Mutational analysis of a nanobody against a stress-response A/B barrel protein

The target was a stress-response A/B barrel domain-containing protein from Mesangiospermae.

Target sequence: MEEGEVKHIVLAKFKESVSEEEIQESIKQYANLVNLVPSMKAFSWGKDLSKENMQQGFTHVFESTFESTQGVAEYVSHPSHVEYATLLLSQLDNVIVVDYKPTPVRL

Starting nanobody, numbered sequentially along the chain: QVQLVESGGGLVQPGGSLRLSCVASGFTSSTIRVLLMGWFRQAPGKEREGLSLIVAASGGVTSYSDSVKGRFTISRDNAKNTVYLQMNSLKPEDTAVYYCVALIRENSAYYLYWGQGTQVTVSS

The predicted pose of the binder on its target:
Amino acid sequence: MEEGEVKHIVLAKFKESVSEEEIQESIKQYANLVNLVPSMKAFSWGKDLSKENMQQGFTHVFESTFESTQGVAEYVSHPSHVEYATLLLSQLDNVIVVDYKPTPVRL
Amino acid sequence: QVQLVESGGGLVQPGGSLRLSCVASGFTSSTIRVLLMGWFRQAPGKEREGLSLIVAASGGVTSYSDSVKGRFTISRDNAKNTVYLQMNSLKPEDTAVYYCVALIRENSAYYLYWGQGTQVTVSS
Repeated sequence: MEEGEVKHIVLAKFKESVSEEEIQESIKQYANLVNLVPSMKAFSWGKDLSKENMQQGFTHVFESTFESTQGVAEYVSHPSHVEYATLLLSQLDNVIVVDYKPTPVRL
Repeated sequence: QVQLVESGGGLVQPGGSLRLSCVASGFTSSTIRVLLMGWFRQAPGKEREGLSLIVAASGGVTSYSDSVKGRFTISRDNAKNTVYLQMNSLKPEDTAVYYCVALIRENSAYYLYWGQGTQVTVSS
């Protein structure tokens, strides 16, 4: 694991009117940013599997990997990201975004 | 507390023009950064739709939905934390409440703030 790696986490609640097919197409466009935005090194996603009912309506988690906080800044302002964000934000009821650097834990 | 205040809505005839403004204020900490601003709208009986975004950073990259591309122009004044939407060739289907949005970074988290909305009515 490289020092300075930054995880960009997006929690999303899609509008009820957005079909599963539309969500999968949107995710394909999100993932394709890895090919279009040089600073974006990796992407993965998943649906909430929790049983505690504490997810507060968020249904999807998206994770992107950057080499630095500068890399995240370049991504946020990149034309391809700005274009995709217009689509994504129109599909969401709510969103939370968090950036963090993983801290190894020695047990 | 960050606030977004829209202005410039009103009644206009088809083919007319309006210019919306939105001012972001209430920055209580130097760690708060506006990253993107933009416009959404919600017409009666329809879902809220995204119209246009503009990057706050230098360069001013913009994006438009297909429904407004070529008719609407987003711009900003960085010194005033203000975003504008120039709406030309207005049609009755553009009748909606128009909302300003801002994506704001506070420390390591991002928040989406919404204005209260301004009514635009295009009526023959």

All structures and binding outcomes reported here were computed, and none was measured.

1. The first design carried S108N in CDR3 and left predicted binding essentially unchanged. Binder S108 had formed a backbone-to-backbone hydrogen bond with target D99, whereas the asparagine only grazed that residue, suggesting that this bond was dispensable. The starting nanobody remained the incumbent.

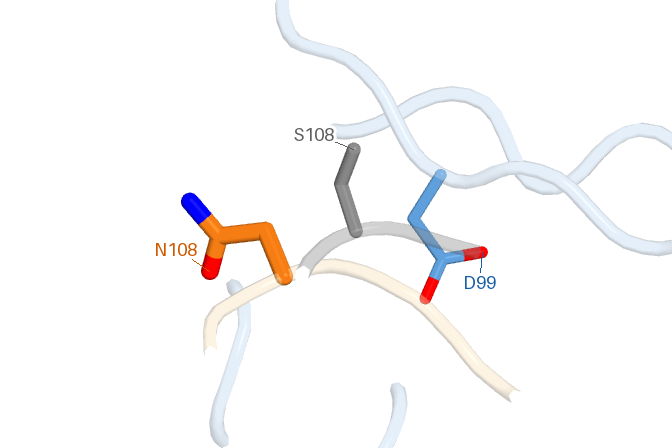
S108N beside target D99, with the old side chain in gray, the new one in orange and the target in blue. Here and below, any dashes link polar atoms that lie close in one sampled model; the text counts only contacts that most of the models share.

2. S108K was predicted to be neutral. Lysine kept the main-chain bond to target D99 but formed no salt bridge with it, despite their opposite charges. Elsewhere, binder E47 gained a salt bridge to target K15 with no evident benefit. The mutation was not retained.

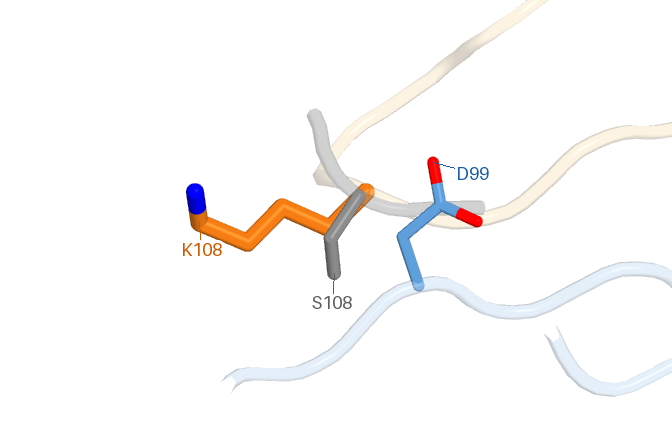
S108K shown with target D99.

3. With L36K in CDR1, predicted binding was weaker. The leucine had lightly contacted target V76 and V82, and the mutant could not be placed reliably on the target. A charge may have been poorly tolerated beside these nonpolar helix residues. The incumbent kept L36.

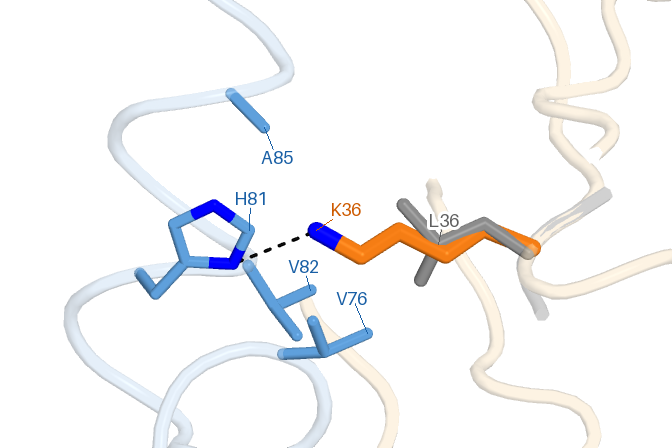
L36K with target V76, H81, V82 and A85.

4. L35V in CDR1 and A109V in CDR3 together improved predicted binding, and this design became the incumbent. Shortening binder residue 35 loosened its packing against target V76, while V109 added a marginal contact with target V98 to the one alanine had made with V97. Binder L112 also lost its packing on target V95. Valine's preference for extended backbones may have suited pairing with the target strand, but the contacts did not explain the gain, and neither mutation was tested alone.

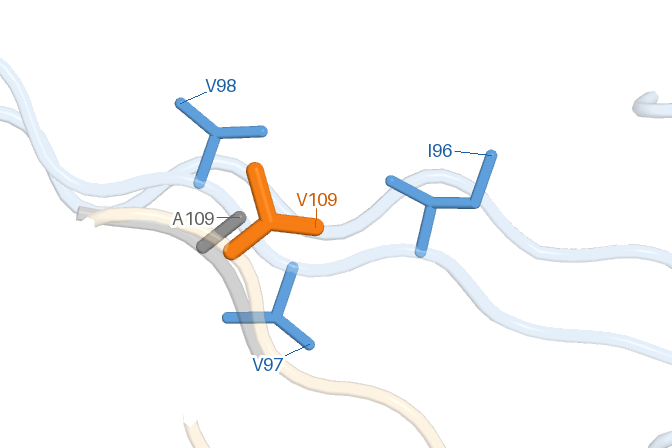
A109V alongside target I96, V97 and V98.

5. Combining T62L in CDR2 with Y110V in CDR3 greatly reduced predicted binding. Binder T62 had only brushed target V82. Binder Y110 had made a main-chain hydrogen bond to target V97, packed against V97 and D99, and hydrogen-bonded to D99. Its larger role made it the likelier source of the loss, but no reliable complex was obtained and the two effects could not be separated. Both mutations were discarded.

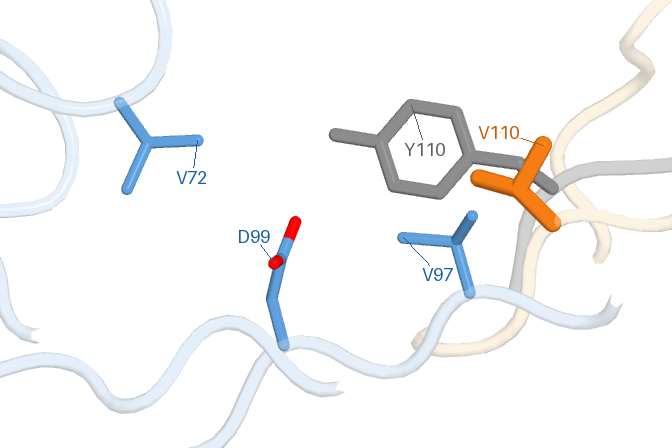
Y110V with target V72, V97 and D99.

6. The CDR3 mutations S108K, Y110N and L112Y were predicted to be strongly deleterious together. In the incumbent, S108 and Y110 bonded to the backbone of target D99 and V97, and L112 lay loosely against target L89 and V95. The mutant had no dependable binding geometry. Because S108K had been neutral earlier, suspicion fell on the asparagine or the bulkier tyrosine. The incumbent stood.

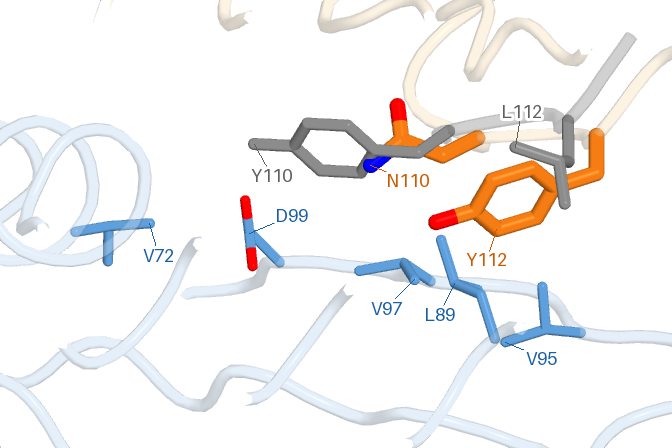
Y110N and L112Y with target V72, L89, V95, V97 and D99.

7. L53Y and V55Y in CDR2, with V109I in CDR3, were expected to hurt considerably and were dropped. Binder L53 had packed against target A85 and T86, and binder V55 against target S77 and V82, while V109 met the target strand only lightly. Two aromatic rings may have been too large for the closely fitted helical surface, although there was no trustworthy pose to confirm this.

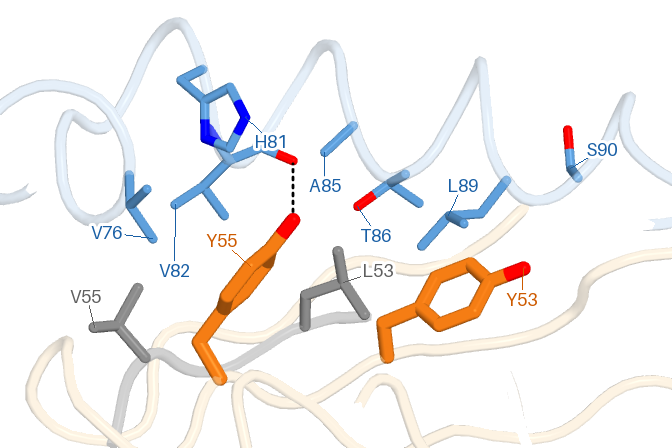
V55Y and L53Y facing target residues including V76, V82, A85 and T86.

8. Pairing T62P in CDR2 with R105F in CDR3 made predicted binding much weaker. In the incumbent, these residues made only glancing contacts with target V82 and D99, respectively, and the mutant's placement was uncertain. Proline could have distorted the binder's backbone, and phenylalanine removed a positive charge that had paired with target D99 in the starting design. Neither was carried forward.

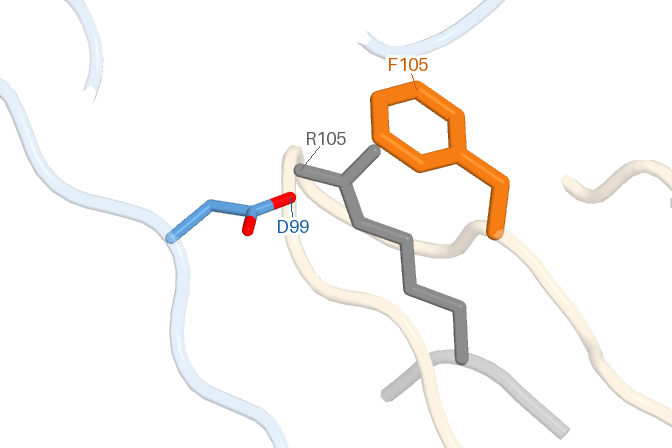
R105F near target D99.

9. Y110D was predicted to be strongly beneficial and gave a new incumbent. Aspartate preserved the backbone bond and packing with target V97 but gave up the contacts with D99. Packing appeared between binder Y111 and target I96, binder L112 and target V95, and binder L53 and target L89, while binder E47 ceased packing against target S17. Replacing the ring may have let neighboring residues settle against the strand. Size alone was an uncertain explanation, since designs with valine or asparagine here had fared poorly, albeit with other mutations.

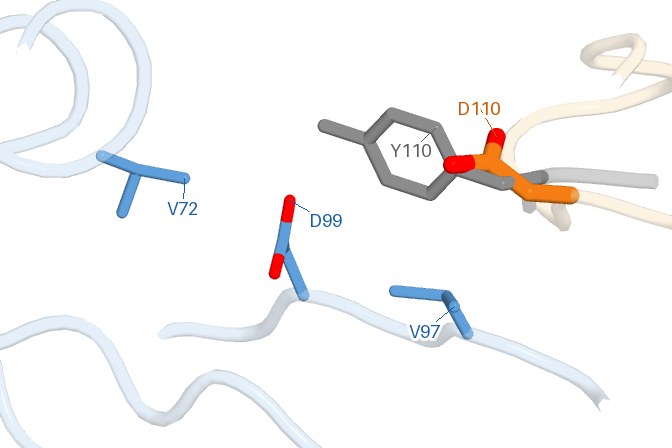
Y110D with target V72, V97 and D99.

10. With V55Q, V109P and Y111I, predicted binding was sharply reduced, so the incumbent was kept. The original residues had packed against target V82, V98 and I96, respectively, and the mutant yielded no credible complex. Proline may have disrupted strand pairing, but a polar glutamine against the helix or the loss of the tyrosine ring could also have contributed.

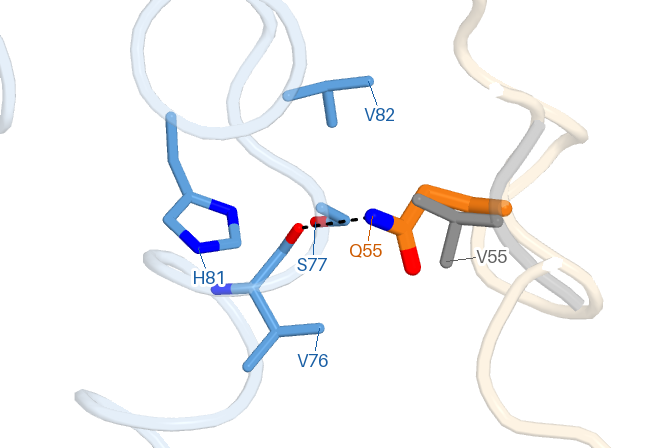
V55Q with target V76, S77, H81 and V82.

11. V61T in CDR2 was expected to help and was adopted. Threonine retained valine's packing against target P79 and V82, and added both packing with target S77 and a hydrogen bond to its backbone. The gain plausibly came from supplying a hydroxyl group while preserving the small, branched shape that already fitted.

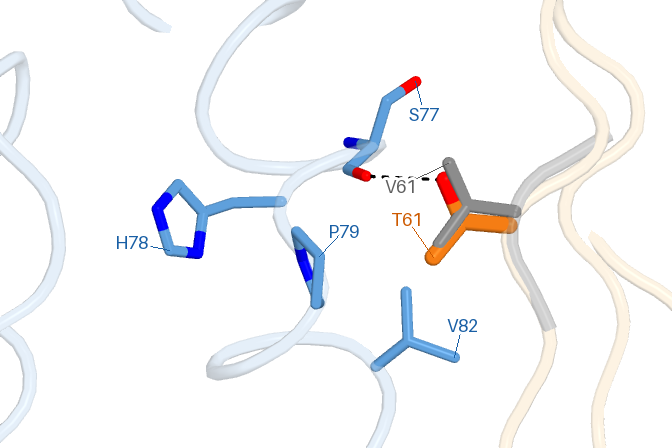
V61T beside target S77, H78, P79 and V82.

12. A design combining V55Y, D110I and L112I had much weaker predicted binding and was rejected. The nanobody shifted: the backbone bond of residue 110 moved from target V97 to V95, Y55 packed against target V76 instead of S77 and V82, and I112 against target L89 and L92 instead of V95. Binder F40 exchanged target L89 and S90 for T86, and binder E47 lost its salt bridge. New packing by binder L103 and V109 apparently did not compensate for the altered strand register.

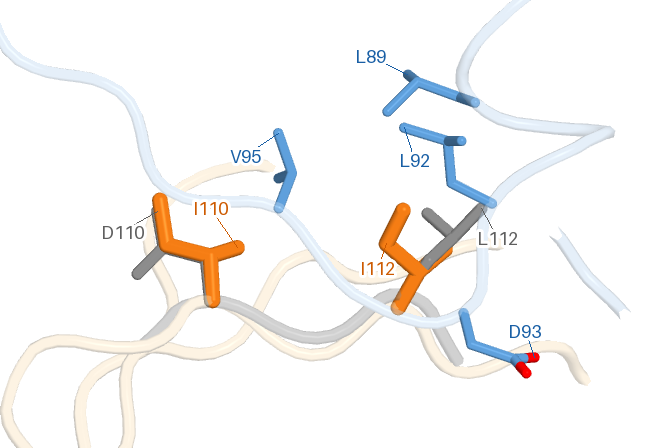
L112I and D110I with target L89, L92, D93 and V95, the old binder being superimposed on the new pose.

13. I32D in CDR1, S58T in CDR2 and L103I in CDR3 jointly made predicted binding stronger, and all three entered the incumbent. Binder residues 32 and 58 had no persistent target contact before or after. Binder I103 kept a faint contact with target V95 and added one with L89. These small differences did not explain the improvement, and no single mutation could be credited.

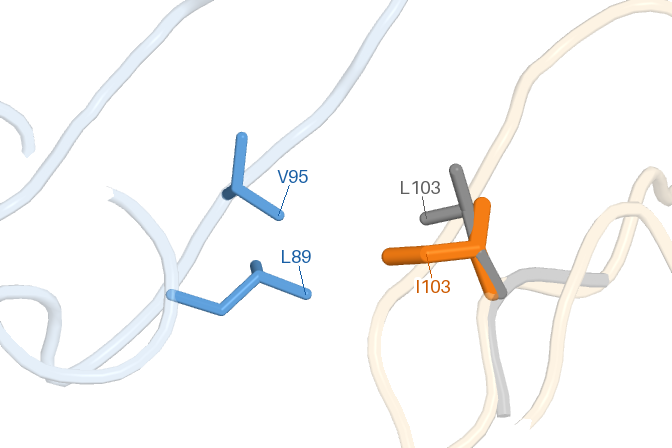
L103I near target L89 and V95.

14. L112V was predicted to be highly deleterious and was not kept. Leucine had packed against target N94 and V95, whereas the shorter valine reached only V95. The salt bridge from binder E47 to target K15 also disappeared. Hydrophobicity alone thus seemed insufficient at position 112, where leucine's length and shape probably mattered.

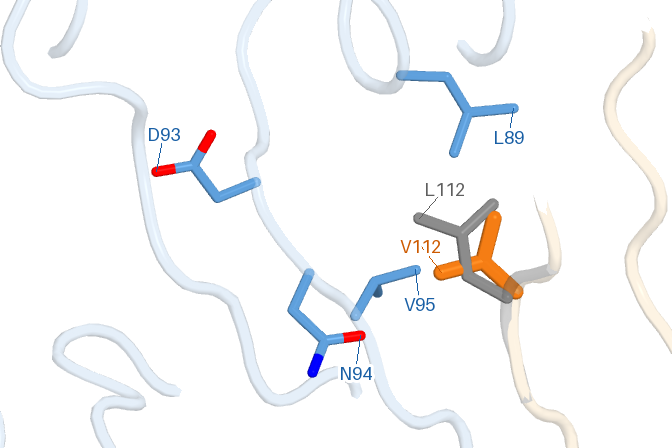
L112V with target L89, D93, N94 and V95.

15. After V34P in CDR1, predicted binding was about the same, and the incumbent stayed. Neither residue made sustained contact with the target. Binder E47 again lost its salt bridge to target K15, suggesting that this pairing contributed little.

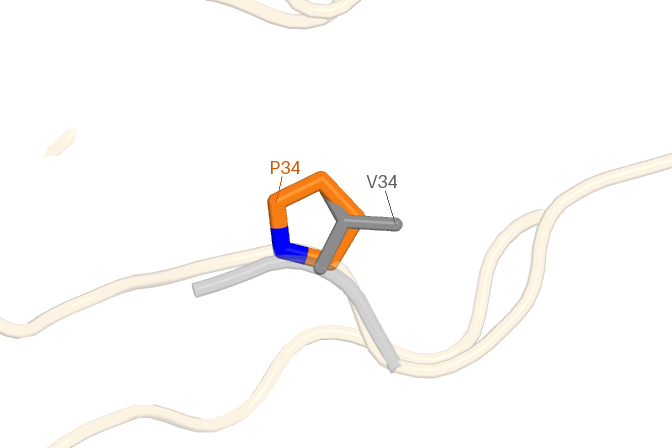
V34P, with no target residue close enough to be drawn.

16. D110F was expected to hurt substantially, and aspartate was retained. Phenylalanine kept the backbone bond and packing with target V97, so the local contacts did not account for the loss. Salt bridges were lost between binder R105 and target D99 and between binder E47 and target K15. As with tyrosine, an aromatic ring here may have disturbed how the surrounding loop sat.

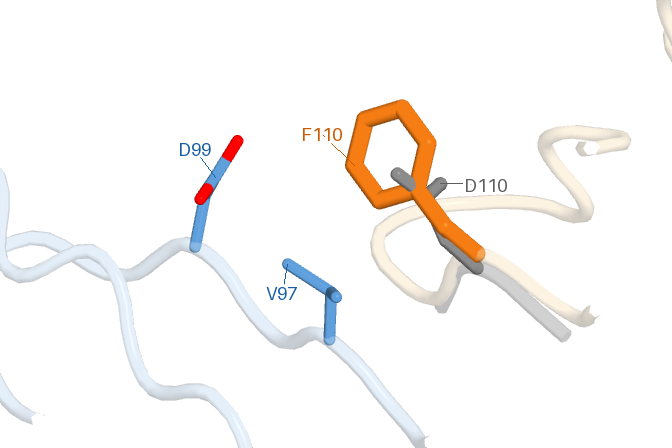
D110F with target V97 and D99.

Design 13 was the best overall, with far stronger predicted binding than the start and a confidently modelled interface. It carried I32D, L35V, S58T, V61T, L103I, A109V and Y110D.

Final sequence: QVQLVESGGGLVQPGGSLRLSCVASGFTSSTDRVVLMGWFRQAPGKEREGLSLIVAATGGTTSYSDSVKGRFTISRDNAKNTVYLQMNSLKPEDTAVYYCVAIIRENSVDYLYWGQGTQVTVSS

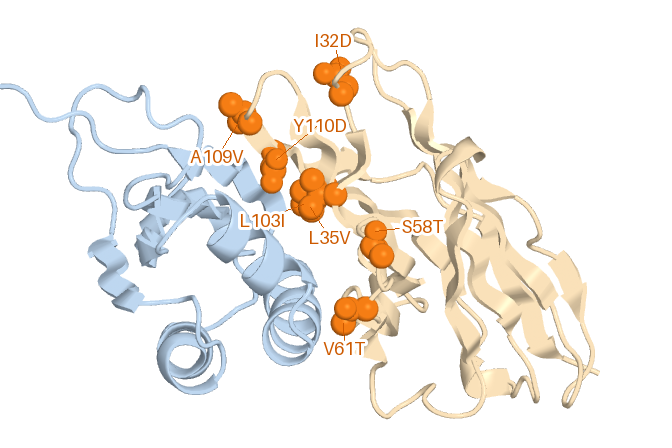
The final complex, with the target in pale blue, the binder in pale orange and side chains that differ from the start as orange spheres.

The predictions favored a binder that engaged two target surfaces. Along the target strand, CDR3 paired its backbone with V97 through residue 110, where aspartate clearly outperformed tyrosine and phenylalanine. Around it, binder V109, Y111 and L112 supplied nonpolar packing against target V98, I96 and N94/V95, and binder R105 offered a positive charge to target D99.

On the helical surface, the favored design placed aliphatic L53 and V55 against the target stretch from S77 to L89, and aromatic F40 against target L89 and S90. The small hydroxyl-bearing binder residues T61 and S63 hydrogen-bonded to target S77 and T86, respectively.

Among binder positions, the predictions argued against aromatic rings at 110, shortening L112 and lysine at 36. Tyrosine at 53 or 55 and proline at 62 or 109 also appeared unfavorable, although they were tested only alongside other mutations.